Scientist: The target is a muconolactone isomerase domain-containing protein from Nitrososphaeria: MLYLITGEWIEDPTVSLQEYATLWDQMVRPSLETLSNTADEKKTGGVFAGQRAGVLILDVSSHEEVGRFLGSLPFFGRIKWNVTPLQSYRSAIERDSKALGGKG

The starting antibody Fv, with its heavy (HC) and light (LC) chains each numbered sequentially, is: VH: QVQLQQSGPEVVKPGASVKMSCKASGYTFTSYIMHWVRQKPGQGLDWIGYIRPLLDYADYDEKFKGKATLTSDTSTSTAYMELSSLRSEDTAVYYCARPSSPAGGYFTFDYWGQGTLVTVSS VL: DIVMTQSPDSLAVSLGERVTMNCKSSQSVYFSLLKKNYLAWYQQKPGQSPKLLIYWASTRASGVPDRFSGSGSGTDFTLTISSVQAEDVAVYYCQQSYNLATFGGGTKLEIK

Structure prediction before any mutation:
Amino acid sequence: MLYLITGEWIEDPTVSLQEYATLWDQMVRPSLETLSNTADEKKTGGVFAGQRAGVLILDVSSHEEVGRFLGSLPFFGRIKWNVTPLQSYRSAIERDSKALGGKG
Amino acid sequence: QVQLQQSGPEVVKPGASVKMSCKASGYTFTSYIMHWVRQKPGQGLDWIGYIRPLLDYADYDEKFKGKATLTSDTSTSTAYMELSSLRSEDTAVYYCARPSSPAGGYFTFDYWGQGTLVTVSS
Amino acid sequence: DIVMTQSPDSLAVSLGERVTMNCKSSQSVYFSLLKKNYLAWYQQKPGQSPKLLIYWASTRASGVPDRFSGSGSGTDFTLTISSVQAEDVAVYYCQQSYNLATFGGGTKLEIK
Repeated sequence: MLYLITGEWIEDPTVSLQEYATLWDQMVRPSLETLSNTADEKKTGGVFAGQRAGVLILDVSSHEEVGRFLGSLPFFGRIKWNVTPLQSYRSAIERDSKALGGKG
Repeated sequence: QVQLQQSGPEVVKPGASVKMSCKASGYTFTSYIMHWVRQKPGQGLDWIGYIRPLLDYADYDEKFKGKATLTSDTSTSTAYMELSSLRSEDTAVYYCARPSSPAGGYFTFDYWGQGTLVTVSS
Repeated sequence: DIVMTQSPDSLAVSLGERVTMNCKSSQSVYFSLLKKNYLAWYQQKPGQSPKLLIYWASTRASGVPDRFSGSGSGTDFTLTISSVQAEDVAVYYCQQSYNLATFGGGTKLEIK
């Protein structure tokens, strides 16, 4: 099953520049490395240019597997996630074609 | 240095509620979730739930829904757990724990508080 | 829920001996997308909080001595202490993180 995943870094204005540098090393960079290894070669995701947000299309067997993947990312708790299951274009065509053909 | 300092022991009667605290230092409190784990006397470990302080969002193991309530105060870097309708079988040590990052993912617990003993006696 | 079963319940060994203890999950904790086993080992010494020893089944946590090693995949996992020291007296817990968190019942290690 395909899932569209978007994520946005939750800004906290109380976090200083020095604290962010520490978070970069400890959680942001390792998380982005995992995402790169998962998505870059397949061209199934990326960071929105100029933003602290990104997209990933993930092919897994269940919503639980999406949660398992995301929960393995060090910055999981700092990102606002949105997960949307996808239907194939072929399945949508077949469903709509059947519905329209029923009045024959 | 990451440190989790828990509140002191509690002795309460059946039917009462108790609220314990876990004060965090040495890291950015809002960037990590906080887990809670129970250990009954002479027994193993039971995961209770977690809170995401930045989102004020908590989730629980099924058997602790309605029993435990997790909250936090980001201005004091403190997580709280309230246990309600206490019974004798709720006598246990209750730990707060933070996940290791980047090492082990969100449900691998690298930093632990010292534990809060709750004794429920009739 | 994923049930974690540890064996044996207790062990008594002499200093310097090799020790193995086992952990079995009721379903696989291997995630093929990340190629990781979602299994950790903890040590709890008397009167202390648990301490993380091993994560991802075989990776030692920082500061953990080389005598501790983890192995296994899927449903069957082993913690090995190659040469037991006096300070290793503890209860050892396995824990799955494949679906939330579930701990095994523990294996108690004692010195003869």

Colleague: All structures and binding effects here are computed predictions, not measurements.

Scientist: Does HC R52G/Y106N damage binding?

Colleague: It does; predicted binding suffers badly. HC R52 in CDR-H2 hydrogen-bonds to the backbone of target F76 and I79, while HC Y106 in CDR-H3 lies against target G71 and F76. The variant cannot be placed reliably, and either loss could be responsible.

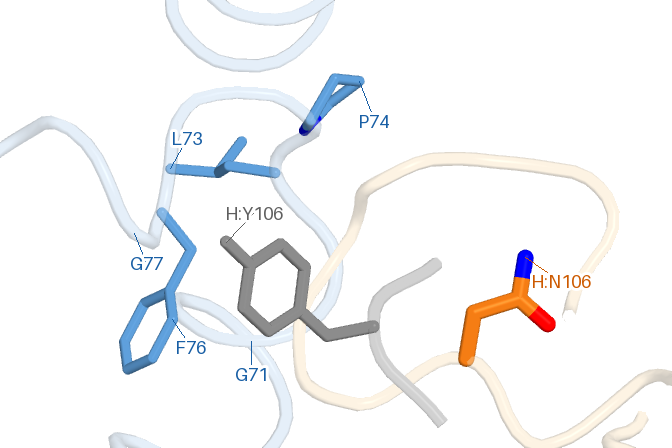
HC Y106N near target G71 and F76, with the old side chain gray, the new one orange and target residues blue. These views use one predicted model apiece and draw its polar contacts as dashes; the discussion ignores those that don't recur across predictions.

Scientist: Up, down or flat after HC L54Q/Y106K?

Colleague: Far down, in the prediction. HC L54 in CDR-H2 rests against target I10 and R78. The new arrangement is uncertain, but putting polar groups beside hydrophobic target I10 and F76 is plausibly costly.

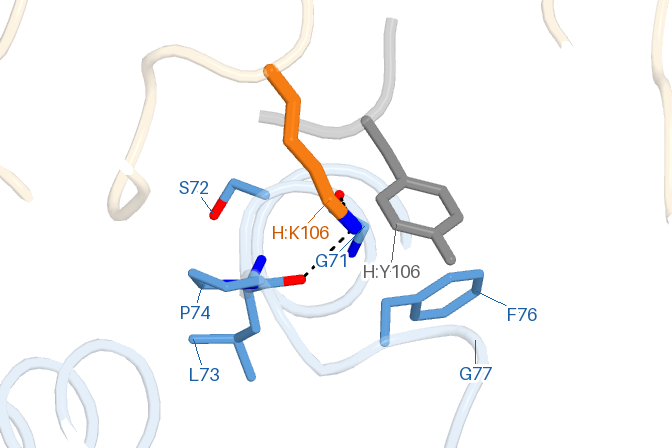
HC Y106K beside target G71, P74 and F76.

Scientist: Where does HC T28I/P102L land relative to the start?

Colleague: Above it in predicted binding, so both swaps carry forward. In CDR-H1, HC T28 only grazes target V15, E19 and L23, whereas isoleucine settles against them. In CDR-H3, HC L102 keeps proline's contact with target P30 but loses Q26 and P74. Better filling of the largely hydrophobic patch by HC I28 may explain the gain, though the swaps come together.

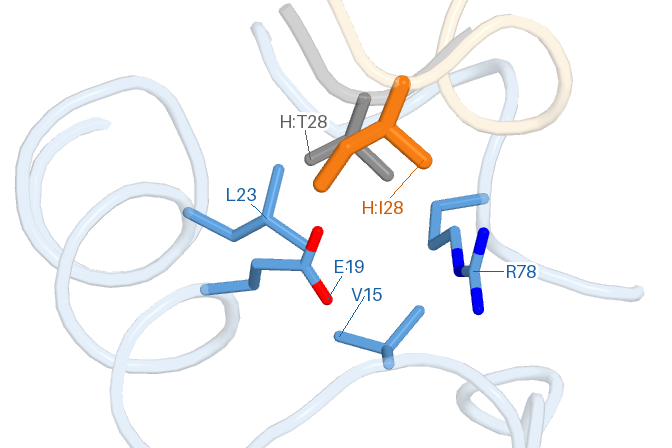
HC T28I with target V15, E19 and L23.

Scientist: How does HC L102K bind compared with the best design so far?

Colleague: About equally in the prediction, and leucine stays. Lysine gives up target P30 and finds no lasting partner, which suggests that this contact contributes little.

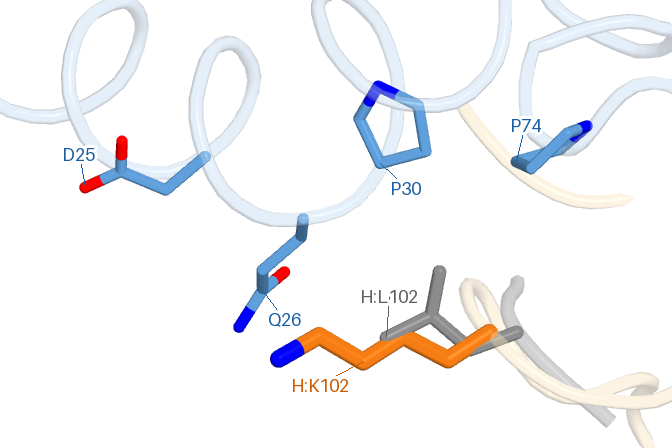
HC L102K near target Q26, P30 and P74.

Scientist: Does HC Y106G/LC F31H hurt binding?

Colleague: Yes, predicted binding drops sharply. Glycine removes the ring that meets target F76. LC F31 in CDR-L1 sits against target E65, R68 and F69, where histidine offers a smaller, more polar ring. No dependable structure emerges to separate their effects.

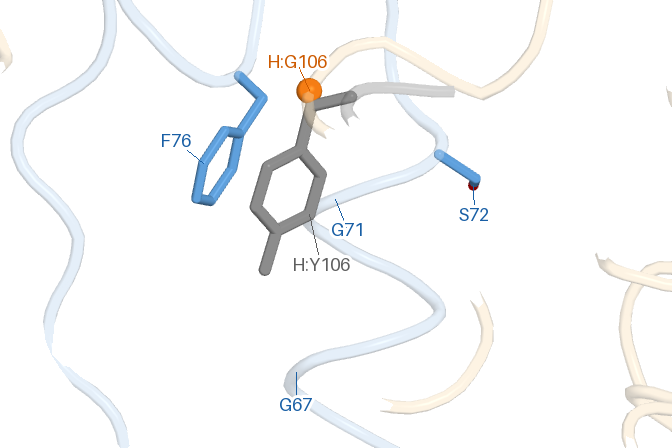
HC Y106G with target G67, G71 and F76.

Scientist: Is binding up, down or flat with HC S31G/LC Y38Q?

Colleague: Predicted to be far down. HC S31 in CDR-H1 hydrogen-bonds to target R78, and LC Y38 in CDR-L1 leans on target R68 and hydrogen-bonds to S72. The variant's contacts are unresolved, but both hydroxyls and the ring are gone, and any of them may matter.

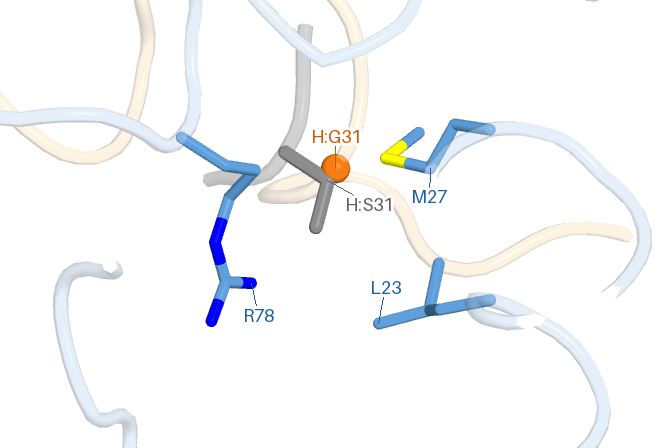
HC S31G beside target L23, M27 and R78.

Scientist: Where does HC Y106T/LC F31W land against the best design so far?

Colleague: Below it, as modelled. HC T106 keeps the backbone hydrogen bond with target G71 and adds another bond there, but leaves target F76 to HC I33, Y50 and R52. LC W31 retains phenylalanine's contacts and hydrogen-bonds to target E65. Meanwhile, LC L33 loses target L58, LC Y38 loses target R68, and HC R52 loses a bond to target G77. The new contacts apparently fail to repay those losses.

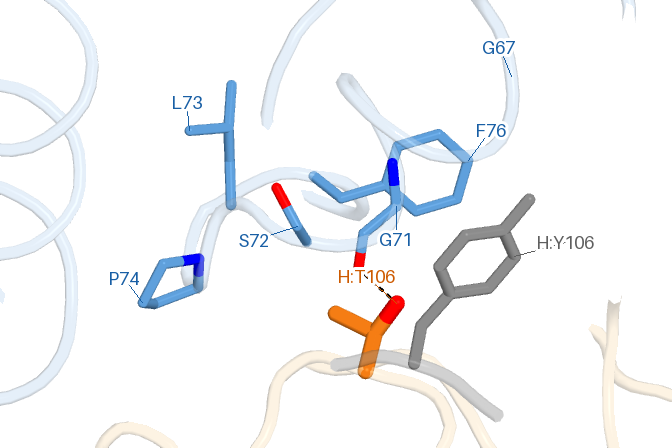
HC Y106T near target G71, S72 and F76.

Scientist: How does LC F31I alone compare?

Colleague: It is predicted to bind far more weakly, with no trustworthy placement. Isoleucine is still hydrophobic, so the surface formed by target E65, R68 and F69 seems to need a broad, flat ring more than a branched chain.

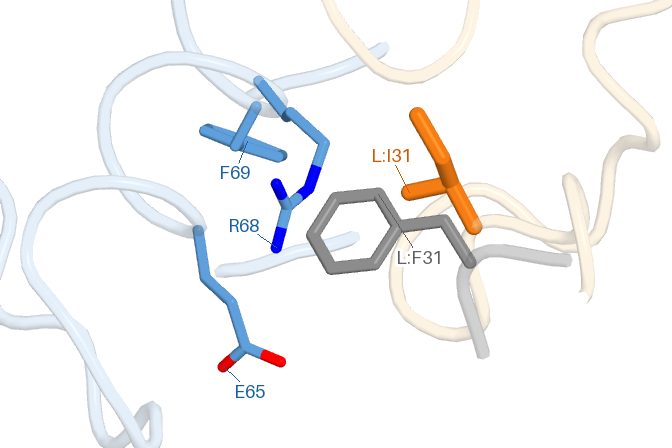
LC F31I with target E65, R68 and F69.

Scientist: Does LC L33A/N99Y damage binding?

Colleague: It does; computed binding weakens. LC L33 in CDR-L1 nestles against target L58 and F69, while alanine merely brushes V60. In CDR-L3, LC N99 has no stable partner, and tyrosine reaches target E64. That addition probably cannot offset the lost hydrophobic packing.

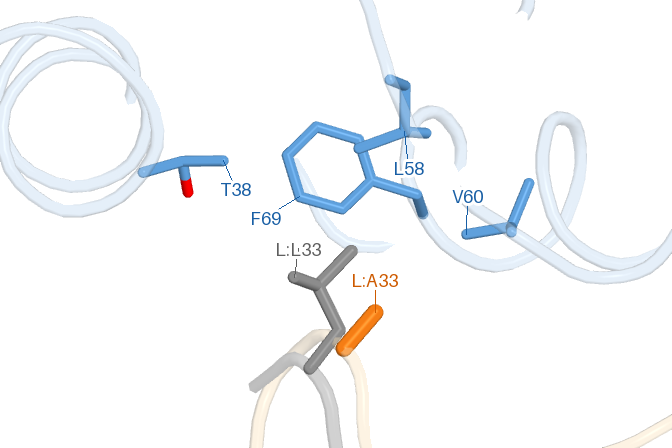
LC L33A near target L58, V60 and F69.

Scientist: Up, down or flat for LC L33W/Y98Q?

Colleague: Steeply down, by prediction, leaving the binding geometry unclear. Tryptophan may crowd target L58 and F69, where leucine fits. LC Y98 in CDR-L3 contacts target R68 through packing and a hydrogen bond from its own backbone. Glutamine could keep that bond, but lacks the ring.

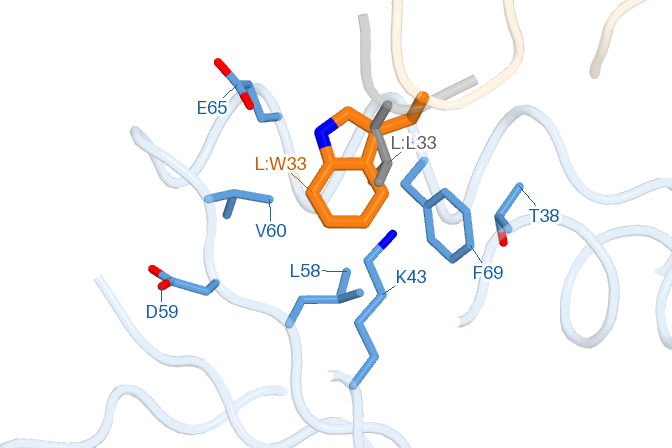
LC L33W among target L58, V60, E65 and F69.

Scientist: Where does HC G105Q land?

Colleague: Above the best design so far in predicted binding, and it is kept. This CDR-H3 glycine only skims target G71 and S72. Glutamine makes a backbone-to-backbone hydrogen bond with target G71, bonds to the backbone of P74 and lies against F76. HC I33 and R52 also gain target F76, and HC S101 gains target P74. This single swap seems to fill unused space and seat the neighbouring loops more closely.

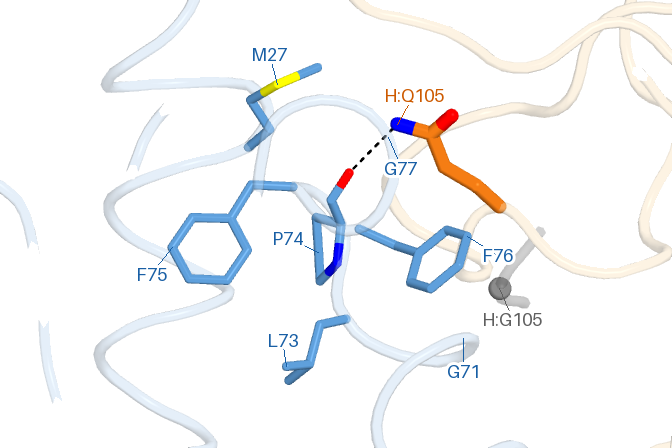
HC G105Q near target G71, P74 and F76, with the old binder laid onto the new pose.

Scientist: How does HC L54I/S101P bind by comparison?

Colleague: Much the same in the prediction, so it is not adopted. HC I54 adds target R78 to leucine's contact with I10. In CDR-H3, proline loses serine's hydrogen bond to the target Q26 backbone and its close fit with M27 and P74. HC T30 also loses its bond to target R78, and HC R52 its packing against target F76. Gains and losses may cancel.

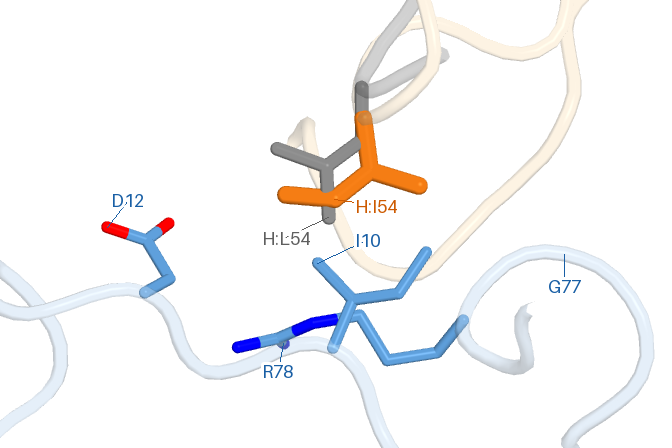
HC L54I beside target I10 and R78.

Scientist: Does LC L33G/Y38F harm binding?

Colleague: Yes, severely, according to the prediction. Glycine removes the side chain touching target L58 and F69, and phenylalanine lacks the hydroxyl for bonding to target S72. Without a reliable complex, the blame cannot be divided.

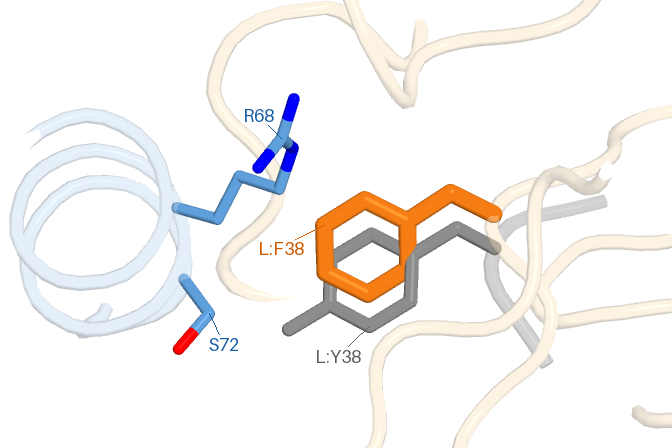
LC Y38F with target R68 and S72.

Scientist: Does binding rise, fall or hold with LC F31E/L34D?

Colleague: It is expected to fall a long way. Both original CDR-L1 residues touch target F69. Where the variant sits is uncertain, but carboxylates probably suit that hydrophobic ring poorly, and target E65 may repel them.

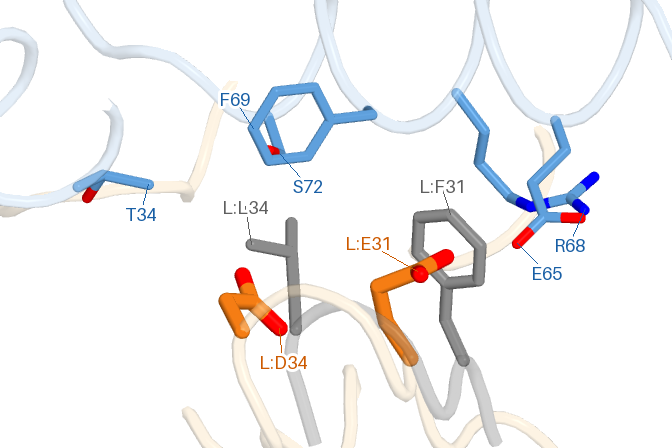
LC F31E/L34D near target E65, R68 and F69.

Scientist: Where does HC R52K/L54I land against the best design so far?

Colleague: Above it, as predicted binding goes, and both swaps stay. Lysine preserves arginine's bonds to the backbone of target F76 and I79, and isoleucine again adds target R78. HC Y50 gains target F76, HC L55 gains target K80, and HC T30 trades its bond to target R78 for packing against D12. The gain may come from a better overall fit of CDR-H2, but neither swap is isolated.

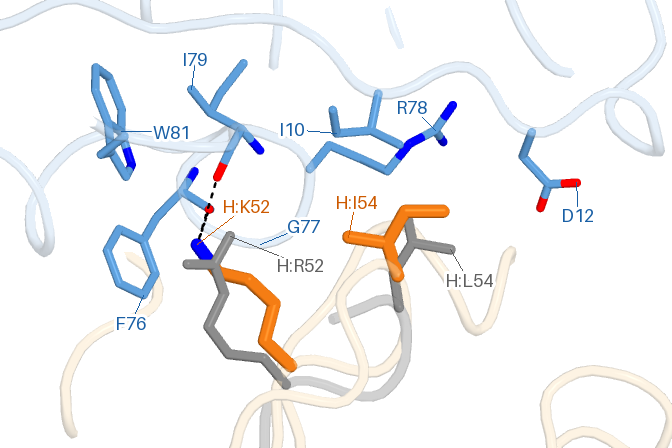
HC R52K/L54I with target I10, F76, R78 and I79.

Scientist: How does HC I28T/L55G compare with that?

Colleague: It binds more weakly in the model. Threonine keeps target L23 but loses V15 and E19, and glycine in CDR-H2 lets go of target K80. HC T30 and S31 lose packing too, and HC K52 loses its bond to target F76. This fits a useful role for HC I28, although glycine could also loosen its own loop.

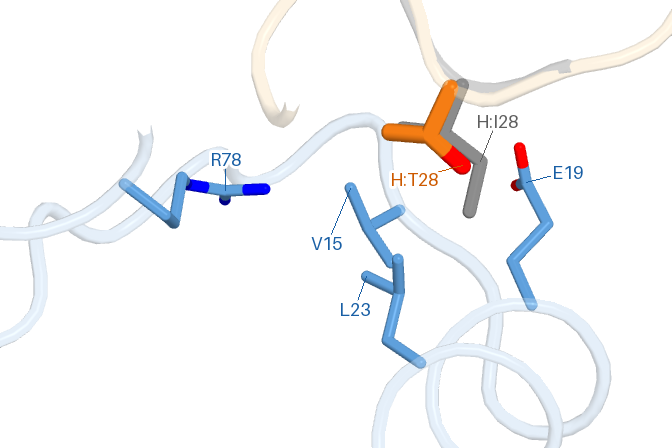
HC I28T beside target V15, E19 and L23.

Scientist: Does HC I54V/LC L34F damage binding?

Colleague: It does; predicted binding suffers greatly. Valine still meets target I10 and R78, and phenylalanine adds target T34 and S72 to leucine's F69 contact. Elsewhere, HC S31 loses packing against target R78, HC Y50 loses target F76, and HC S101 loses its bond to target Q26. The bulkier ring might shift the Fv, but the contacts don't readily explain so large a drop.

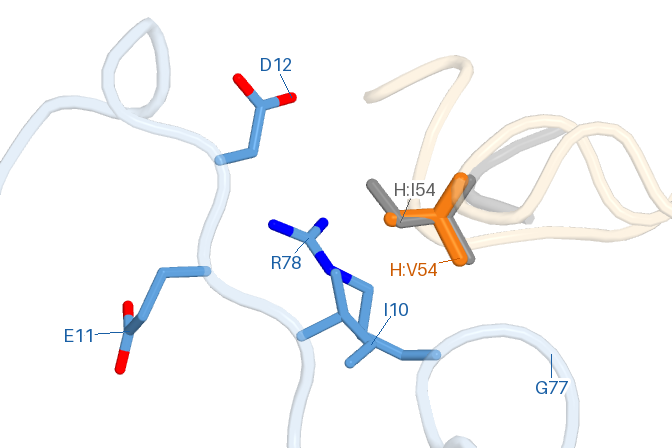
HC I54V near target I10 and R78.

Scientist: Which design is best overall?

Colleague: HC T28I/R52K/L54I/P102L/G105Q with the original LC. It has a confidently modelled interface and is predicted to bind far better than the start: VH: QVQLQQSGPEVVKPGASVKMSCKASGYIFTSYIMHWVRQKPGQGLDWIGYIKPILDYADYDEKFKGKATLTSDTSTSTAYMELSSLRSEDTAVYYCARPSSLAGQYFTFDYWGQGTLVTVSS VL: DIVMTQSPDSLAVSLGERVTMNCKSSQSVYFSLLKKNYLAWYQQKPGQSPKLLIYWASTRASGVPDRFSGSGSGTDFTLTISSVQAEDVAVYYCQQSYNLATFGGGTKLEIK

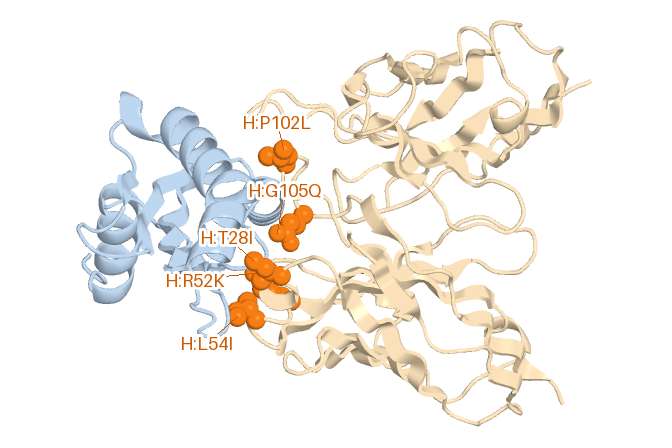
The whole final complex, with the target pale blue, the binder pale orange and side chains that differ from the start as orange spheres.

Scientist: What does this target want from a binder?

Colleague: Along target G71 to I79, the predictions favor hydrogen bonds to the backbone combined with packing around F76, supplied by HC K52, Q105 and Y106. They also favor branched hydrophobic residues, HC I28 against target V15 and L23 and HC I54 against target I10, though that evidence comes from paired swaps. HC position 102 appears tolerant.

Around target R68 and F69, they favor a flat ring at LC F31, leucines at LC 33 and 34, and keeping the tyrosines at LC 38 and 98. They disfavor variants that shrink or enlarge those leucines, bring acidic groups to that patch or remove the ring of HC Y106. Added contacts tend not to help predicted binding when that established packing is lost.